User: The target is a bacterial PTS EIIB type-4 domain-containing protein: MQQYLCCIRDTVCTTQGMMDLRLVRVDDRFIHGQILEAWIPYLGADGVVIINDRLSSDEFQKSIMEMALPDRIAFKVSSVDDAPKLKDNGLFKDKKVLIIVSSLMDAFNIYNRGITFNRLNIGNLKVHNGSYQLSFSVWVDSKDIEIIKSLMAEGVYVAVQSVPREREINVGDILEMIKL

The starting binder is a nanobody: EVQLVESGGGLVQAGGSLRLFCAASGFLFDLRPWAWLRQAPGKRREWVADIEINGNTYYADSVKDRFTISRDNAKNTVSLQMNSLKPEDTAIYFCARLRPASIFVNSPSKYEVVYWGQGTQVTVSS

Structure prediction before any mutation:
């Protein structure tokens, strides 16, 4: 396979006609006031994708979430396995897109399926039992810490931030401070 | 930090065999694709083989049917069995961590190299 030649041999790569991925956010509340009133306006987003296996097969919950969004926002719920099909989805052509996942494992899984990103925002996440608190609204377990470290090793800037007005806090600094 | 340590290189007669190993320190080893690259003297670094998350394997035409890439998730290692070695297989062999190419880039490559190790020398004498 000659799949690695582009990056190794300085082959020309283009982004024409693709979605403009503005943010990948971990938010286990999906669509709520921080999204509608802060992140969407701040990002200038005109597309929202939720990637969640359970939600992708729940037509009722998808309908509720779609109704919560302004009509101008292109919206889709995708499974993790189907997420690479977003490349060919004309709905998001030239859109400024916010992707929401409900777990760090899902963020990691879409990354390894071609939805790569240089930054990861963690806004709301409450993992039960044995949790470490990274911010007021972000609790993670030891598995999540392993995922964060793996993403940071690939050069991803991982940070906690509830809304754009708040200071973005680097998770790497937090982990160093609590000796993890 | 993640470290890749290649081993198993050496001097071998043409027709012989070697097995290379790559020990990866780091998390979630089995949720990542891996590759072997090589660089012969005076030549550009080239892809040799890769193994995907789902276990599928792929090989360069020059090594197909002679080399086998495999992974051991329990030991966090990737290996390359090299049989029927030829003098033209002489190179420094690198273990490489991969990620899929971004869906936001029109690229002929399915994967990007994130990083590779220091390499291990394989020398095949005639």
């Amino acid at each position: 396979m000659q799949q690695y030649l582009c990056c190794i041999r300085d082959t020309v790569c283009t982004t024409q006609g693709m979605m403009d991925l503005r943010l990948v956010r971990v938010d286990d509340r999906f669509i709520h006031g921080q999204i509608l009133e802060a992140w969407i306006p701040y990002l200038g987003a005109d597309g929202v994708v939720i990637i969640n296996d359970r939600l992708s097969s729940d037509e009722f919950q998808k309908s509720i979430m779609e109704m919560a969004l302004p009509d101008r926002i292109a919206f889709k719920v995708s499974s993790v396995d189907d997420a690479p099909k977003l490349k060919d989805n004309g709905l998001f052509k030239d859109k400024k897109v916010l992707i929401i996942v409900s777990s760090l494992m899902d963020a990691f899984n879409i990354y390894n399926r071609g939805i790569t990103f240089n930054r990861l925002n963690i806004g709301n996440l409450k993992v039960h039992n044995g949790s470490y608190q990274l911010s007021f609204s972000v609790w993670v377990d030891s598995k999540d810490i392993e995922i964060i470290k793996s993403l940071m090793a690939e050069g991803v800037y991982v940070a906690v931030q509830s809304v754009p007005r708040e200071r973005e806090i680097n998770v790497g600094d937090i982990l160093e401070m609590i000796k993890l | 930090e993640v470290q890749l340590v290649e081993s198993g290189g050496g001097l071998v007669q043409a027709g012989g065999s070697l097995r290379l190993f790559c020990a990866a320190s780091g998390f979630l080893f089995d949720l990542r694709p891996w590759a072997w690259l090589r660089q012969a003297p005076g030549k550009r670094r080239e892809w040799v083989a890769d193994i995907e998350i789902n276990g599928n394997t792929y090989y360069a035409d020059s090594v197909k049917d002679r080399f086998t890439i495999s992974r051991d998730n329990a030991k966090n290692t990737v290996s390359l069995q090299m049989n029927s070695l030829k003098p033209e297989d002489t190179a420094i062999y690198f273990c490489a961590r991969l990620r899929p190419a971004s869906i936001f880039v029109n690229s002929p490559s399915k994967y990007e190299v994130v990083y590779w190790g220091q390499g291990t020398q394989v020398t095949v004498s005639s």

How does it sit on the target?

Advisor: Its placement is uncertain, so no contacts can be assigned. All structures and outcomes here are predictions, and experiments might show something different. Residues are numbered sequentially along each chain, not by an antibody scheme.

User: What does R to K at position 99, in CDR3, do?

Advisor: This mutant ranks about the same. Lysine keeps the positive charge, and neither version settles into a reliable pose. R99 stays.

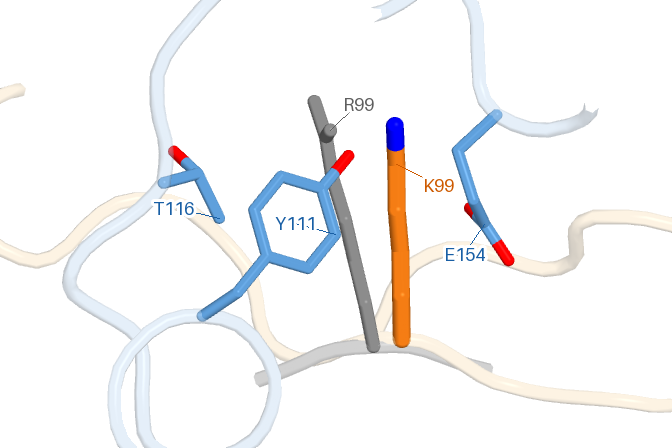
R to K at position 99, with the old side chain gray, the new one orange, and target Y111, T116 and E154 blue. Throughout, dashed lines are the polar contacts of just the one model drawn; only those that persist from model to model count as bonds in the text.

User: And P to G at position 100, next door?

Advisor: Predicted affinity is higher. The binder now has a defined pose, in which the backbone of G100 hydrogen-bonds to that of target N112. Proline restricts the backbone and lacks an amide hydrogen, so glycine may free the loop to make this pairing. This becomes the best design so far.

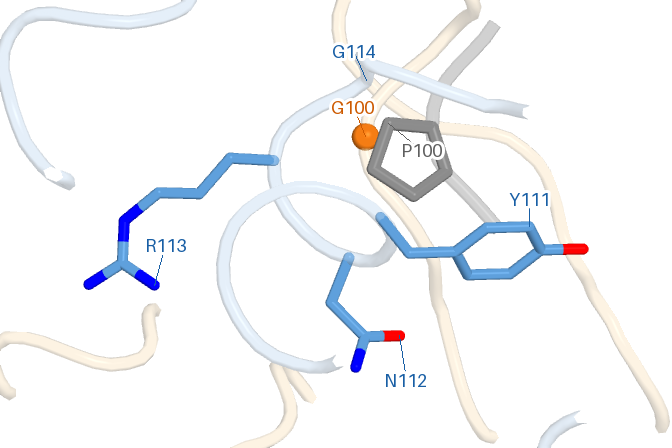
P to G at position 100, with target Y111, N112, R113 and G114.

User: What about E to D at position 52, in CDR2?

Advisor: It ranks far worse, and E52 stays. Shortening the acid leaves the pose uncertain, yet E52 has no consistent contact with the target, so the contacts don't explain the loss.

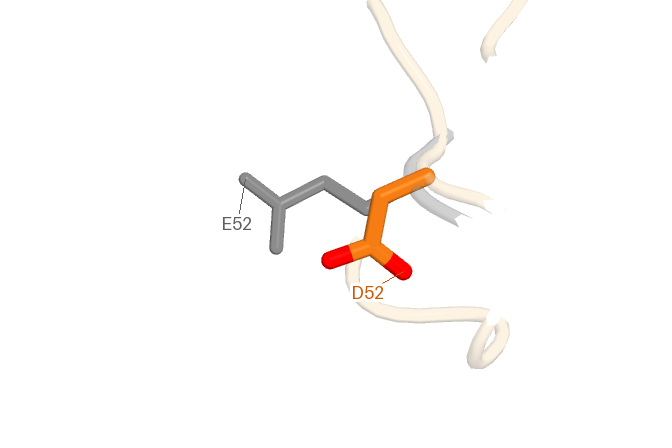
E to D at position 52, overlaid on the earlier pose, with no target residue near enough to draw.

User: How does F to V at position 104, in CDR3, fare?

Advisor: It brings a large predicted loss. F104 rests against target M19, L21 and I115, whereas the valine mutant cannot be placed reliably. Valine is probably too small to cover that hydrophobic patch.

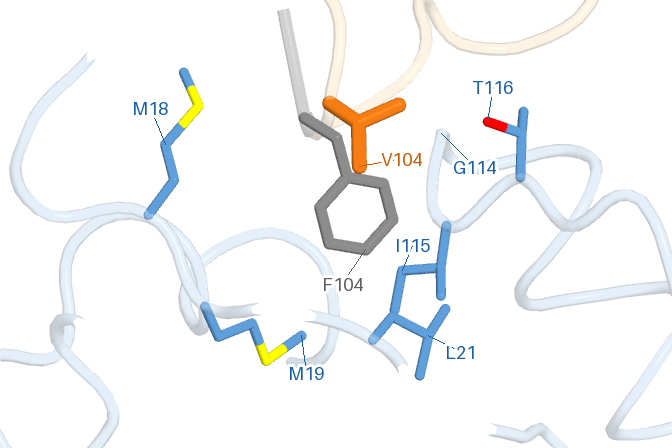
F to V at position 104, overlaid on the earlier pose, with target M19, L21 and I115.

User: And F to Y at position 27, in CDR1?

Advisor: Predicted affinity is far lower. F27 lies against target K143 and E146, and with tyrosine the pose becomes uncertain. The added hydroxyl may be hard to accommodate in this particular design.

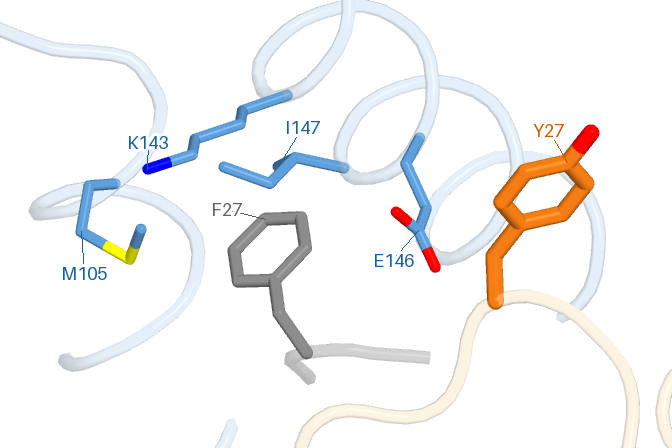
F to Y at position 27, overlaid on the earlier pose, with target M105, K143, E146 and I147.

User: What happens with R to L at position 32, also in CDR1?

Advisor: The mutation is expected to enhance affinity and is carried forward. R32 contacts target F108 and hydrogen-bonds to S150. Leucine gives up that bond but sits against both F108 and N112. Binder R99 also gains packing with target N112, and binder S102 with target T116. A compact nonpolar residue plausibly suits the aromatic surface and lets CDR3 settle closer.

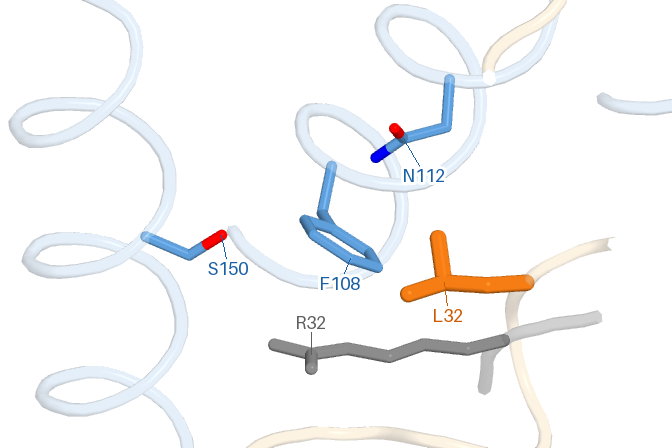
R to L at position 32, with target F108, N112 and S150.

User: Y to N at position 58, in CDR2?

Advisor: The ranking is essentially unchanged. Y58 leans on target R9, while asparagine makes no lasting contact, which suggests that this packing contributes little. The best design so far keeps Y58.

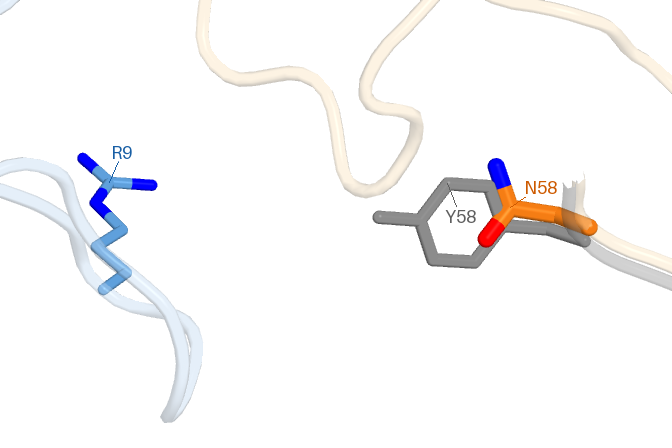
Y to N at position 58, with target R9.

User: What about L to R at position 98, in CDR3?

Advisor: This mutant is far inferior by the score. L98 only grazes target I8, yet with arginine there is no dependable pose. Leucine may support the loop's shape, though the contacts alone don't show that.

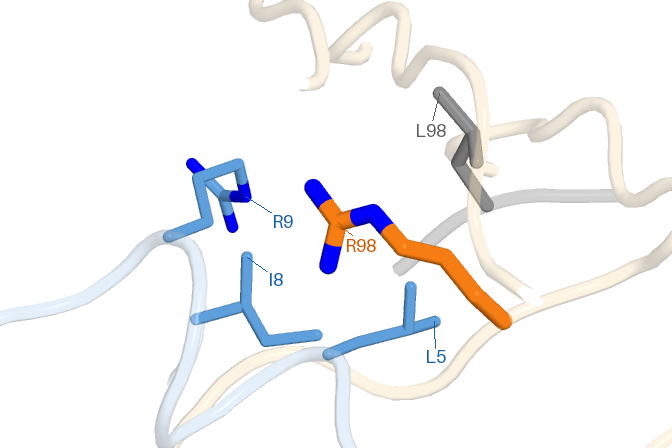
L to R at position 98, with target L5, I8 and R9.

User: And K to W at position 110, further along CDR3?

Advisor: It is expected to reduce affinity. K110 makes a backbone-to-backbone hydrogen bond with target I8, although its charge lies near the similarly charged target R9. Tryptophan removes that repulsion but loses the bond and merely brushes target M1, Q2 and Q3. Binder F27 also loses its packing against target E146, so the bulky ring seems to cost more than it offers.

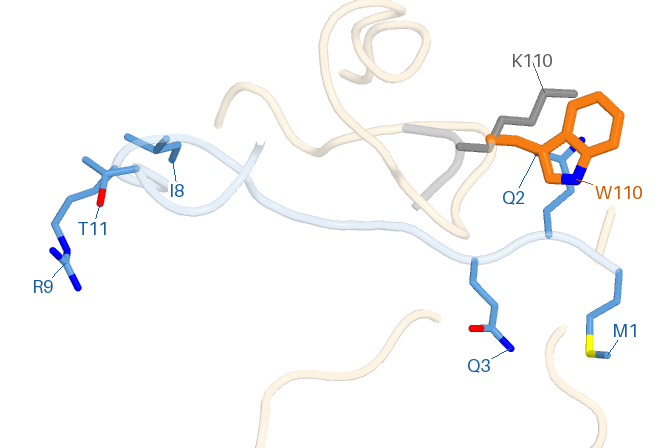
K to W at position 110, with target M1, Q2, Q3, I8 and R9.

User: How does F to E at position 104 compare?

Advisor: Predicted affinity is much lower. In place of the ring's packing with target M19, L21 and I115, glutamate makes only glancing contact with Q16, M18 and L21. Packing also disappears between binder S102 and target T116, and between binder I103 and target P84. Together with the valine mutant, this suggests that the patch needs both bulk and nonpolar character.

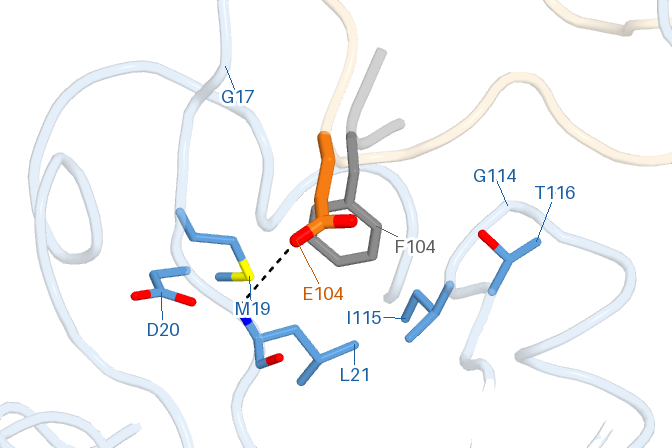
F to E at position 104, with target M19, L21, I115 and T116.

User: What does L to Y at position 31, in CDR1, do?

Advisor: It gives a predicted gain and joins G100 and L32 in the best design so far. L31 touches target M105 and F108, while tyrosine keeps only M105. However, the pose shifts, and binder F27 now reaches M105 too. The benefit may come from this reseating of CDR1 more than from tyrosine's own contact.

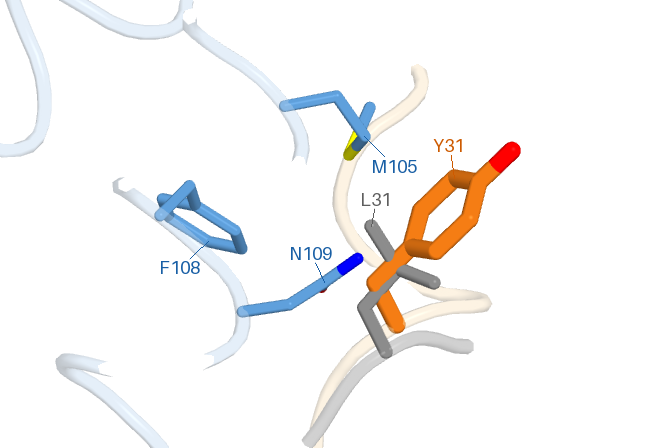
L to Y at position 31, with target M105, F108 and N109.

User: S to N at position 102, in CDR3?

Advisor: That ranks worse. Serine nestles against target T116 and hydrogen-bonds to it, whereas asparagine scarcely meets G114 and T116. The binder shifts, bringing its W47 against target I8 and R9 and its D50 into a salt bridge with R9. These additions apparently don't make up for the small hydroxyl's close fit.

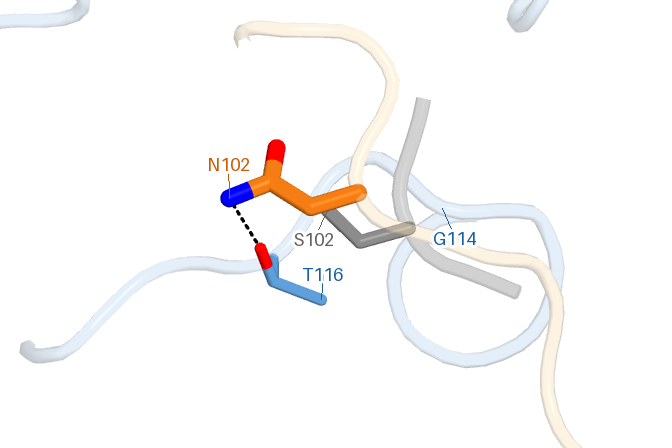
S to N at position 102, with target G114 and T116.

User: And R to T at position 99?

Advisor: The predicted loss is large. R99 lies along target Y111 and N112, hydrogen-bonds to Y111 and forms a salt bridge with E154. Threonine instead hydrogen-bonds to N112, including its backbone, but the pose moves and binder S102 loses its packing with target T116. A short, neutral residue probably cannot replace arginine's reach and charge.

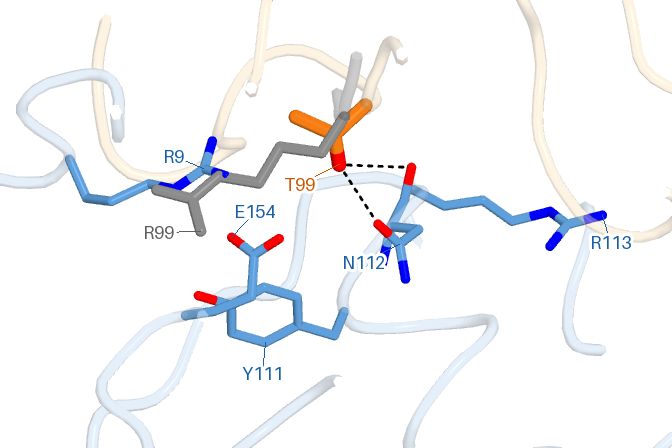
R to T at position 99, with target Y111, N112 and E154.

User: What about V to L at position 113, in CDR3?

Advisor: Predicted affinity is about level. Neither residue holds a stable contact with the target, so the extra carbon likely matters little. V113 stays.

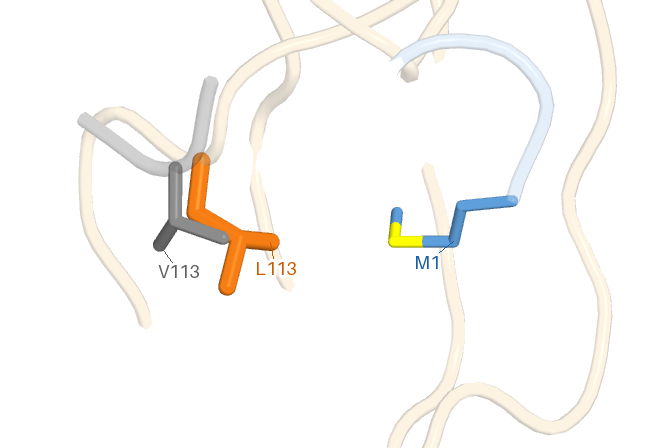
V to L at position 113, with target M1.

User: And V to L at position 114?

Advisor: This one is inferior by the score. Binder V114 fits against target E154, which leucine hardly touches. The pose shifts and binder R99 loses its salt bridge to E154, so the longer side chain may disturb the geometry of that charge pair.

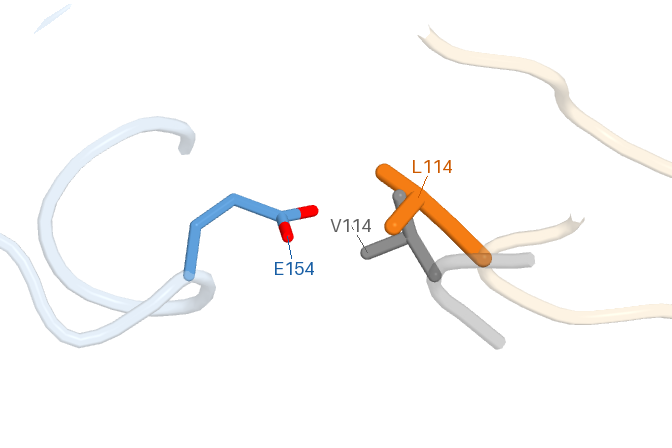
V to L at position 114, with target E154.

User: How does K to F at position 110 fare?

Advisor: Predicted affinity is lower. In the best design so far, K110 no longer has a persistent target contact. Phenylalanine pairs its backbone with those of target I8 and R9 and rests on R9 and T11. As the pose shifts, binder W47 meets I8 and R9, and binder D50 forms a salt bridge with R9. These added contacts don't explain the loss.

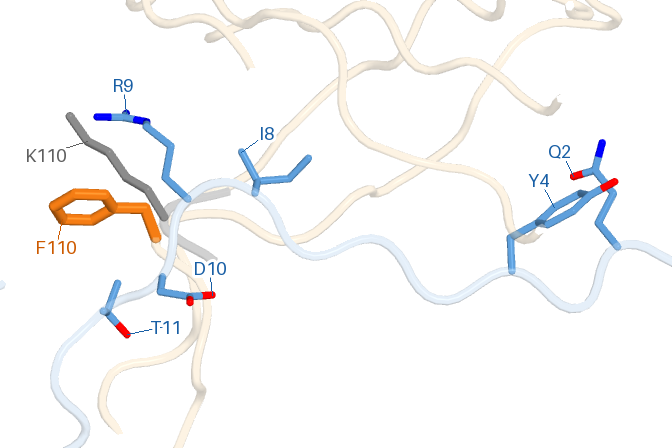
K to F at position 110, with target I8, R9 and T11.

User: What does F to Y at position 27 do with Y31 and L32 in place?

Advisor: It ranks about the same, so F27 stays. Both rings contact target K143 and E146, and both backbones hydrogen-bond to E146. Tyrosine trades target M105 and I147 for S142, while binder Y31 gains a hydrogen bond to K143. These changes may balance out. Given the earlier large loss, tolerance of the hydroxyl appears to depend on the surrounding loop.

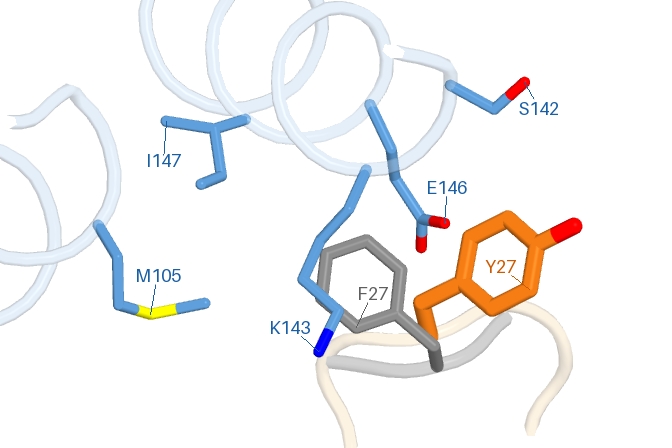
F to Y at position 27, with target M105, S142, K143, E146 and I147.

User: Which design is best overall?

Advisor: It combines P to G at position 100, R to L at position 32 and L to Y at position 31. It ranks far better than the start, and its interface is predicted with confidence.

Its sequence is: EVQLVESGGGLVQAGGSLRLFCAASGFLFDYLPWAWLRQAPGKRREWVADIEINGNTYYADSVKDRFTISRDNAKNTVSLQMNSLKPEDTAIYFCARLRGASIFVNSPSKYEVVYWGQGTQVTVSS

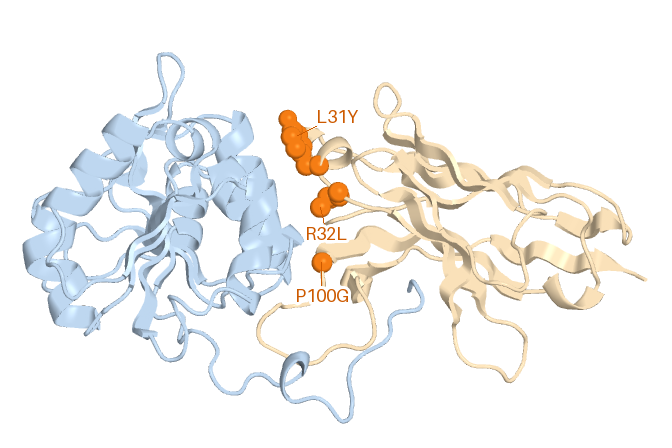
The whole final complex, with the target pale blue, the binder pale orange and the side chains that differ from the start as orange spheres.

User: What does this target want from a binder?

Advisor: In CDR1, the predictions favor aromatic and nonpolar side chains, with F27, L28, Y31 and L32 covering the target's helical surface around M105, F108 and I147.

In CDR3, they favor a long, positive residue at 99, which joins R97 in pairing with target E154, and a compact valine at 114 beside that acid. They also favor glycine at 100 for backbone pairing with target N112, a small hydroxyl at 102 for target T116, and a large hydrophobic ring at 104 for target M19, L21 and I115. Binder I103 adds packing and a backbone bond to target G114, though like L28 and R97 it is untested by mutation.

They disfavor a small or acidic residue at 104, threonine at 99, larger residues at 102 and 114, and aromatics at 110, even when these add contacts near target I8 and R9. They also favor keeping binder E52 and L98, where the mutations tried bring large predicted losses despite little direct contact with the target.